Side-chain changes in a nanobody against Immunity protein 22

The target is Immunity protein 22 from Enterobacteriaceae.

Target sequence: MSRDFSVYLHAAKMPAPPAWRAEIKQQGFACDLDDDFDPLTFSGFLPCPVEEKISGFEYYARELDDDDFAELDGVQPFNYSITFCAGSRPAETMAALAAASCLAKLSGGVLYDFYSGEMILAEHAVEWAKSQTA

Starting nanobody, numbered sequentially along the chain: ELQLVESGGGLVQAGGSLTVSCAASGRTSSILAMAWSRQAPGKERELVAGINLDGTTKYADTVKGRFTISRDNAKNTLYLQMNSLKPEDTAMYYCAALALPPSPFGGPQRYWGQGTQVTVSG

Predicted structure:
Amino acid sequence: MSRDFSVYLHAAKMPAPPAWRAEIKQQGFACDLDDDFDPLTFSGFLPCPVEEKISGFEYYARELDDDDFAELDGVQPFNYSITFCAGSRPAETMAALAAASCLAKLSGGVLYDFYSGEMILAEHAVEWAKSQTA
Amino acid sequence: ELQLVESGGGLVQAGGSLTVSCAASGRTSSILAMAWSRQAPGKERELVAGINLDGTTKYADTVKGRFTISRDNAKNTLYLQMNSLKPEDTAMYYCAALALPPSPFGGPQRYWGQGTQVTVSG
């Protein structure tokens, strides 16, 4: 069973992949994000080895549709979503949790866990992710 | 699903004050932003005030300084305090919410309440 997350953010706040990779390591996650990609246009499998095991997740970047926000113009908090689709292996879930939580932290966005239906704020994202991998 | 129910509308004299409320129920933990819109007879619906997840607010120019939007997250309730009311504020006031989708491949979704009538006389 796959485990899916999204991070909603402003495109202007998207971190450079090397900074994102560095943050994952700084937070103590045992995974190594492949940082040779364009985070706003890439779609497909993104390698993120965990403790030297092959791991990663499917990555989907999408610009949010302005028509959905017309009557709430200027109140909407985000213009982009990044979706992380992990397989059932613990290493795959760990990689997605590490990447998604650090993206939320760096961008000031929100992390959404589709399994539980919970929204996790940027300042809580890394702590929440670590609680999911215990 | 997410449901929104407005209350507190009524008849008020020009220069008076009124508070309308919107109770949210269901998937309230997925709400990104909430707003009040209004529609007067024969006019298009217009945004009155909005508040996003971090508490940032926006107001229509016609209500700035007179109306205050606020949200009580513990009660999942949105408020609009309306002061110095004018006859042109007469309208049906609608609560709106922008919420995260139930699946990873949809975009945020909009929800509307049934509205509460505010009538300003004098």

Nothing here is measured in a laboratory: every structure and every outcome is a computed prediction.

The first trial puts aspartate in place of Leu100, in the binder's CDR3. Against the starting sequence, which remains the working design, the variant is predicted to bind more weakly. Leucine rests against the target's strand residues Tyr8, Tyr112 and Met119, whereas the aspartate variant cannot be placed reliably. A charged carboxylate probably suits this aromatic and sulfur-containing patch poorly.

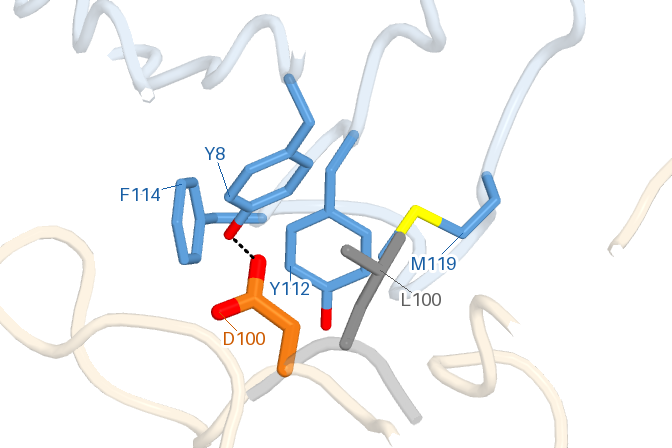
Aspartate (orange) in place of the binder's Leu100 (gray), with target residues Tyr8, Tyr112, Phe114 and Met119 in blue. The close-ups each come from a single predicted structure, whose polar contacts are dashed; the description keeps to bonds found in a majority of the models.

For histidine in place of Phe105, also in CDR3, the computed binding call is essentially no change. Phenylalanine lies against the target's Tyr60, while the more polar histidine finds no lasting partner. That contact seems to contribute little at this stage, and the working design keeps Phe105.

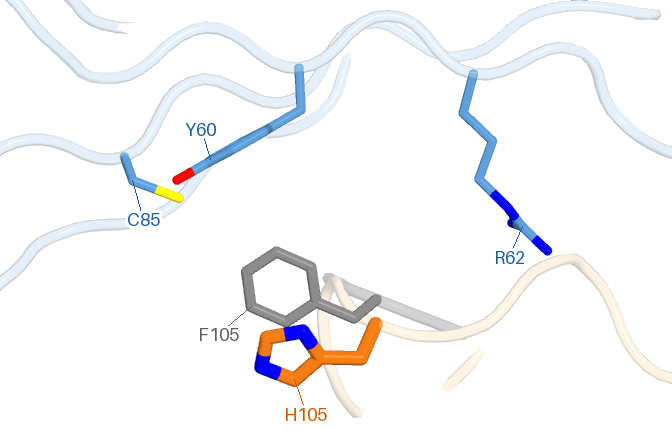
Histidine in place of the binder's Phe105, with target residues Tyr60, Arg62 and Cys85.

Where glutamate stands in place of Pro104 in CDR3, predicted affinity slips. Proline meets the target's Asp4 and Phe114, but the variant has no dependable modelled position and is set aside. Glutamate may be repelled by Asp4, and the loop may also miss the rigidity of proline.

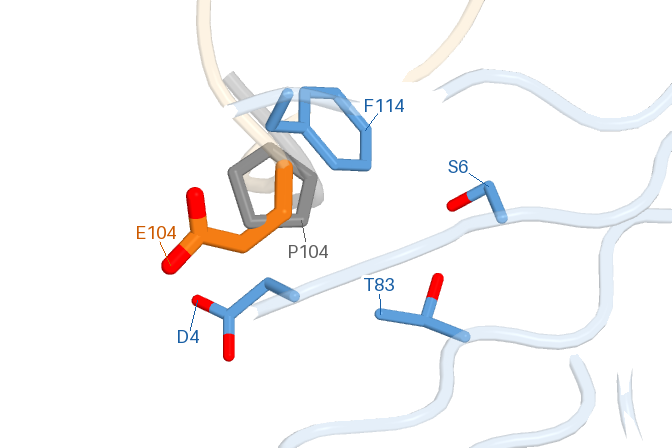
Glutamate in place of the binder's Pro104, with target residues Asp4, Ser6, Thr83 and Phe114.

With leucine in place of Ser29 in CDR1, the variant is expected to bind more weakly than the working design. Serine only grazes the target's Gly117 and Met119, and with leucine the arrangement of the complex becomes uncertain. There may be too little room for a larger side chain, and serine stays.

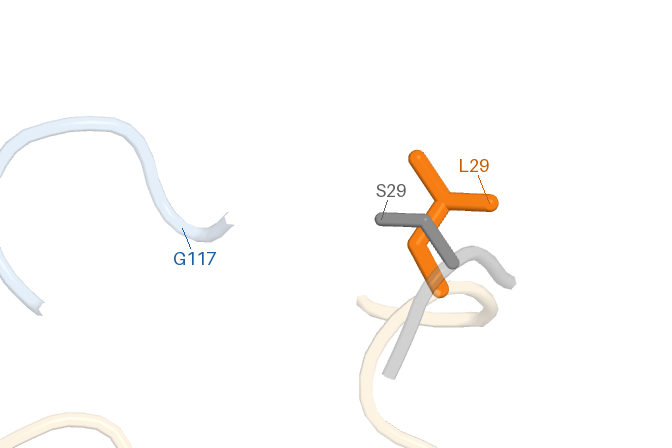
Leucine in place of the binder's Ser29, with target residue Gly117.

The predicted binding call for isoleucine in place of Ser29 is a loss. The light touch on the target's Gly117 and Met119 again gives way to an unreliable placement, and the change is dropped. Since two differently branched side chains fare alike, the likely cause is added bulk or the missing hydroxyl.

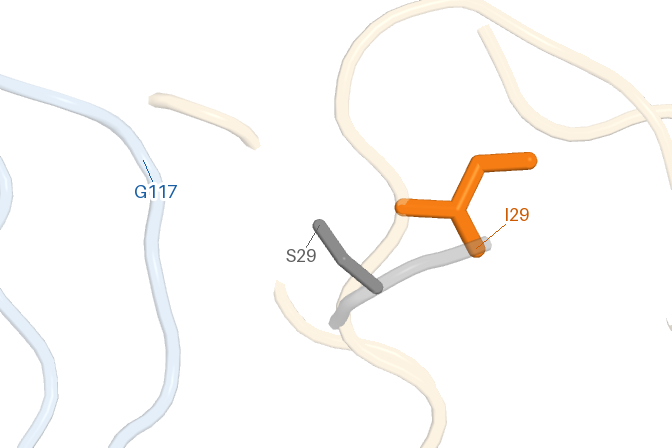
Isoleucine in place of the binder's Ser29, laid onto the working design's pose, with target residue Gly117.

Where tyrosine is put in place of Ser103 in CDR3, modelled affinity is roughly preserved. Either residue merely brushes the target's Phe114. Elsewhere, the binder's Ala33 gains contact with the target's Val75, and its Phe105 with the target's Thr83 and Cys85, without evident benefit. The working design keeps serine.

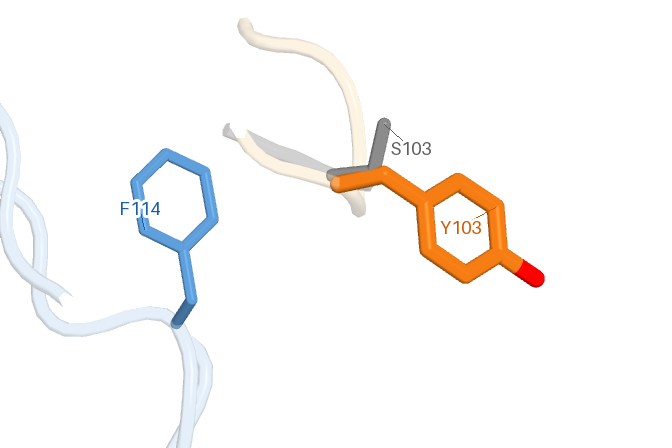
Tyrosine in place of the binder's Ser103, with target residue Phe114.

With phenylalanine in place of Pro104, predicted binding is weaker than in the working design. Proline's contacts with the target's Asp4 and Phe114 have no trustworthy counterpart in the variant. Because an uncharged ring loses ground as glutamate does, proline's compact shape or its restraint on the backbone is a likelier explanation than charge alone. Proline stays.

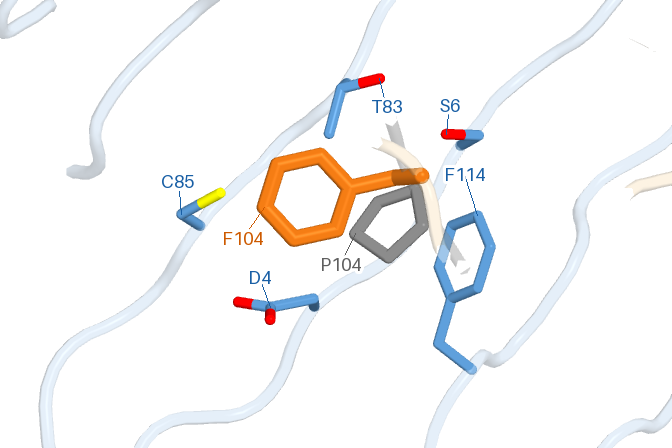
Phenylalanine in place of the binder's Pro104, with target residues Asp4, Ser6, Thr83, Cys85 and Phe114.

For phenylalanine in place of Asp54 in CDR2, the computed binding call is a large gain. Aspartate has no consistent partner, whereas phenylalanine settles against the target's loop residues Pro77 and Phe78. The binder's neighbouring Leu53 now reaches the same pair, and its Phe105 meets the target's Thr83. Aromatic rings stack well on proline and on one another, so the gain plausibly comes from trading an idle charge for a hydrophobic cluster. Phe54 enters the working design.

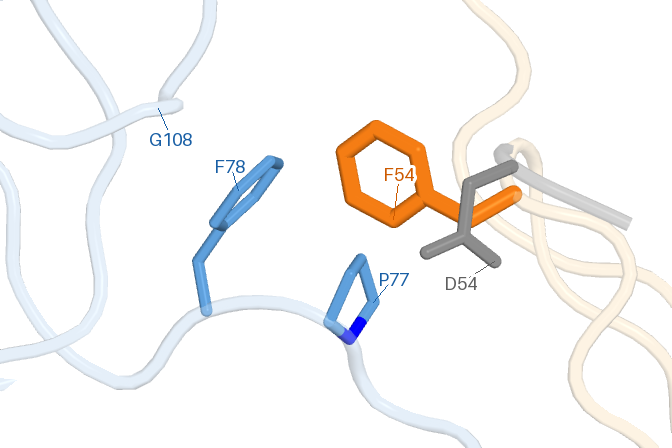
Phenylalanine in place of the binder's Asp54, with target residues Pro77, Phe78 and Gly108.

Where valine stands in place of Ala33 in CDR1, predicted affinity climbs. Alanine touches the target's Leu72, while valine reaches Phe69, Val75 and Gln76 in the same loop, probably filling space that a lone methyl group leaves open. The binder's Ala35 and Leu47 also gain the target's Phe69, and its Ser30 gains the target's Tyr112. This apparently outweighs the loss of a hydrogen bond from the binder's Lys58 to the target's Asp73 backbone, and of packing by its Leu98 and Phe105 against the target's Leu72 and Thr83, respectively. Val33 is carried forward.

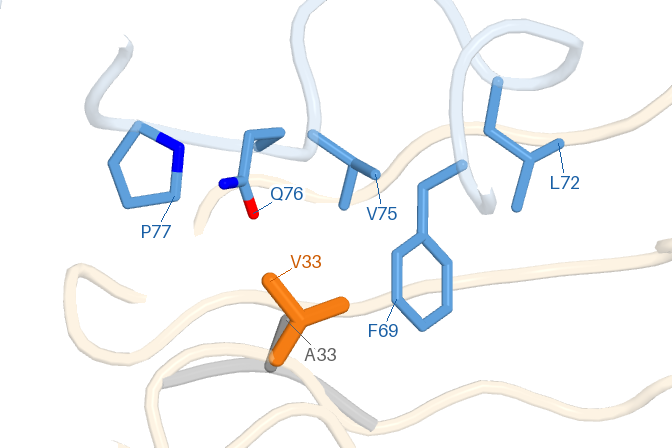
Valine in place of the binder's Ala33, with target residues Phe69, Leu72, Val75, Gln76 and Pro77.

With threonine in place of Gly106 in CDR3, the variant and the working design are predicted to bind about equally. Both form a backbone hydrogen bond to the target's Arg62, which may be why the added side chain matters little. The binder's Lys58 loses a contact with the target's Asp73 at no clear cost. Glycine is retained.

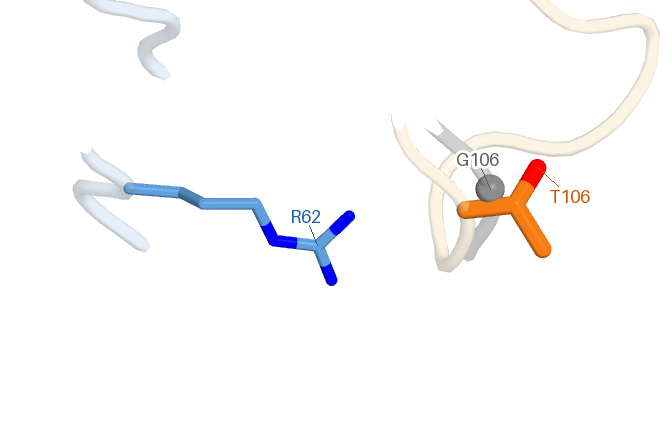
Threonine in place of the binder's Gly106, with target residue Arg62.

The modelled binding call for leucine in place of Pro108 in CDR3 is a gain. Both residues lean on the target's Leu64, and the binder's Phe105 regains the target's Thr83. Leucine may fit its nonpolar neighbour better or let the loop relax, but the contacts alone do not settle the cause. Leu108 joins the working design.

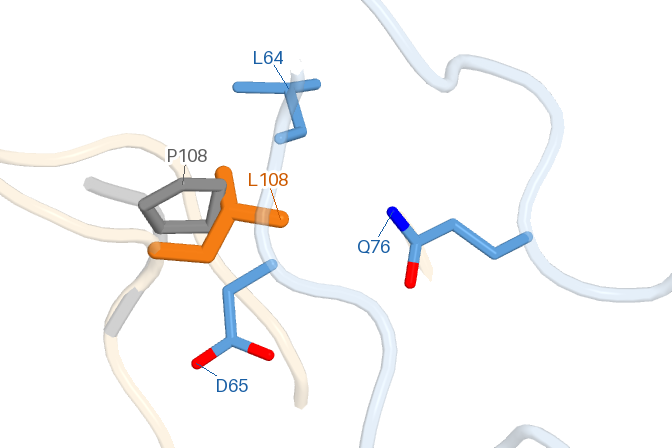
Leucine in place of the binder's Pro108, with target residues Leu64, Asp65 and Gln76.

Where tryptophan is put in place of Ile51 in CDR2, expected affinity holds about level. Each only skims the target's Val75, so the large ring appears to add no useful surface. The binder's Leu53 and Leu108 lose touch with the target's Phe78 and Leu64, respectively. The change is not kept.

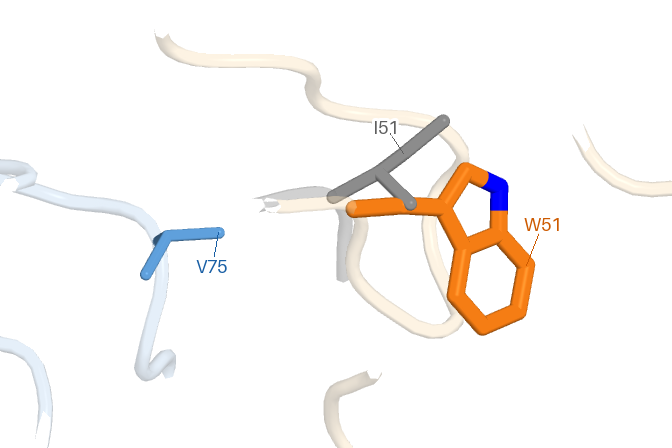
Tryptophan in place of the binder's Ile51, with target residue Val75.

With leucine in place of Asn52 in CDR2, the variant is predicted to bind far more weakly than the working design. Asparagine both touches the target's Val75 and hydrogen bonds to its backbone, while leucine, though similar in size, can only touch. The binder's Val33 and Ala35 also lose the target's Phe69, and Val33 loses Gln76. New contacts from the binder's Leu32 and Val33 to the target's Pro77, and from its Leu53 to the target's Leu121, do not compensate. The hydrogen bond probably holds the target loop in register, and asparagine stays.

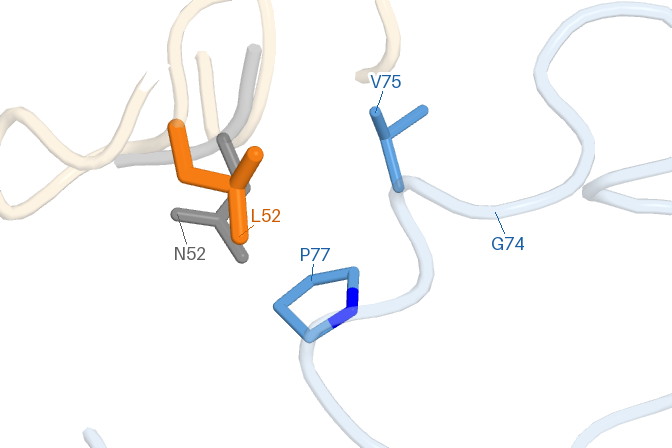
Leucine in place of the binder's Asn52, with target residues Gly74, Val75 and Pro77.

For methionine in place of Lys58 in CDR2, the predicted binding call is no appreciable change. Lysine lies along the target's Leu72, Gly74 and Val75. Methionine keeps these and adds Asp73, while the binder's Leu108 parts from the target's Leu64. A long, flexible chain seems to matter more here than charge. The working design keeps lysine.

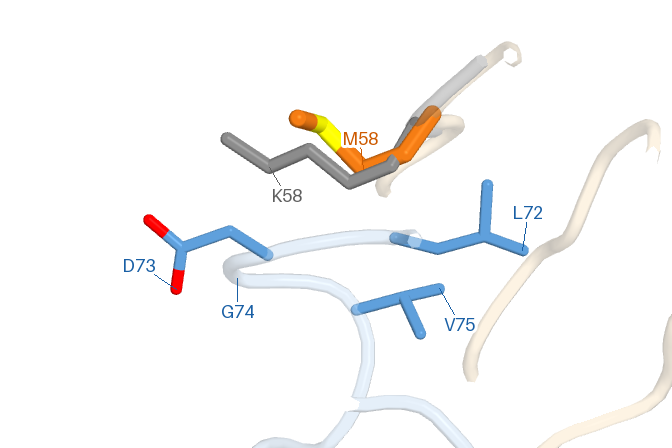
Methionine in place of the binder's Lys58, with target residues Leu72, Asp73, Gly74 and Val75.

Where tyrosine stands in place of Leu100, computed affinity falls sharply. Tyrosine retains leucine's contacts with the target's Tyr8, Tyr112 and Met119 and adds Val110, so lost contacts cannot explain the result. Taken with the aspartate trial, it suggests a site suited to a nonpolar side chain of moderate size. Leucine is retained.

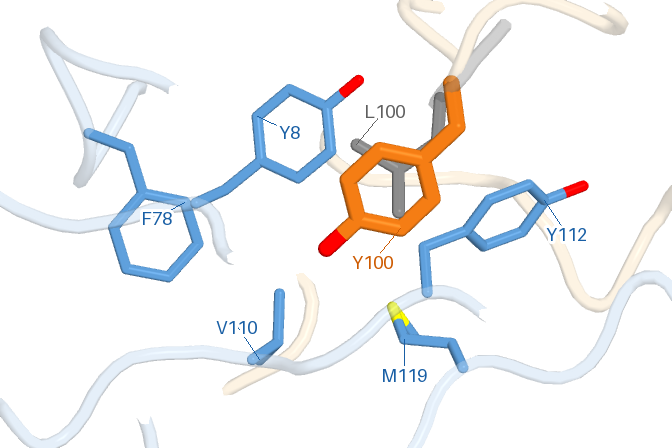
Tyrosine in place of the binder's Leu100, with target residues Tyr8, Phe78, Val110, Tyr112 and Met119.

With arginine in place of Ser103, the variant is expected to bind much as the working design does. Arginine, like serine, makes only glancing contact with the target's Phe114, and the binder's Leu53 loses the target's Phe78. As tyrosine is also tolerated, this side chain probably faces mostly toward solvent. Serine stays.

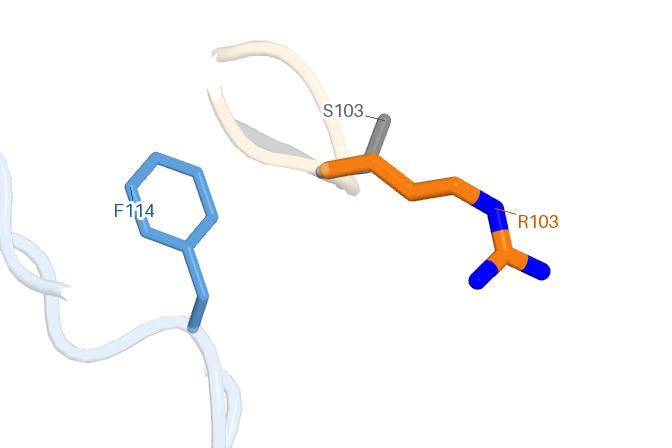
Arginine in place of the binder's Ser103, with target residue Phe114.

The best design of the series carries phenylalanine in place of Asp54, valine in place of Ala33 and leucine in place of Pro108. Its predicted binding is far better than that of the start, and its interface is modelled with confidence.

Final sequence: ELQLVESGGGLVQAGGSLTVSCAASGRTSSILVMAWSRQAPGKERELVAGINLFGTTKYADTVKGRFTISRDNAKNTLYLQMNSLKPEDTAMYYCAALALPPSPFGGLQRYWGQGTQVTVSG

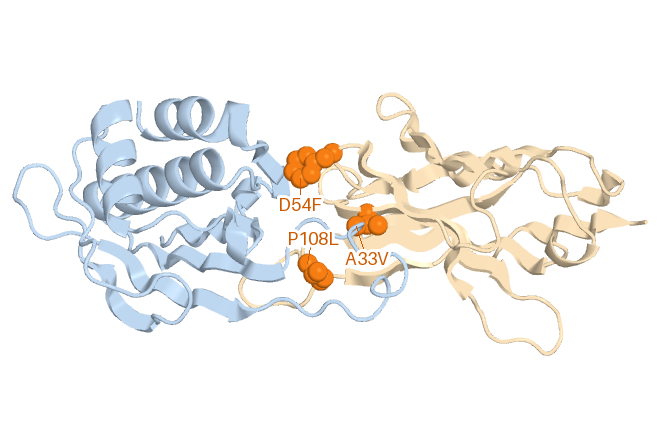
The whole final complex, with the target pale blue, the binder pale orange and the changed side chains Val33, Phe54 and Leu108 as orange spheres.

Against this target, the predictions favor a binder that covers the loop from Leu64 to Phe78 with well-fitted nonpolar side chains. They favor an aromatic ring at binder position 54 for the target's Pro77 and Phe78, a small branched residue at 33 for its Phe69, Val75 and Gln76, and leucine at 108 beside its Leu64. Amid this packing, the binder's Asn52 supplies a hydrogen bond to the target's Val75 backbone that appears worth preserving. Across the target's strands, the preference is for the binder's Leu100 against the target's Tyr8, Tyr112 and Met119, and for its compact Pro104 beside the target's Asp4.

The predictions disfavor aspartate or tyrosine at binder position 100, glutamate or phenylalanine at 104, larger hydrophobic residues at 29 and, strongly, leucine at 52. The changes tried at 51, 58, 103, 105 and 106 make little difference. Added hydrophobic bulk is favored only where a matching surface can receive it without sacrificing a hydrogen bond or an existing close fit.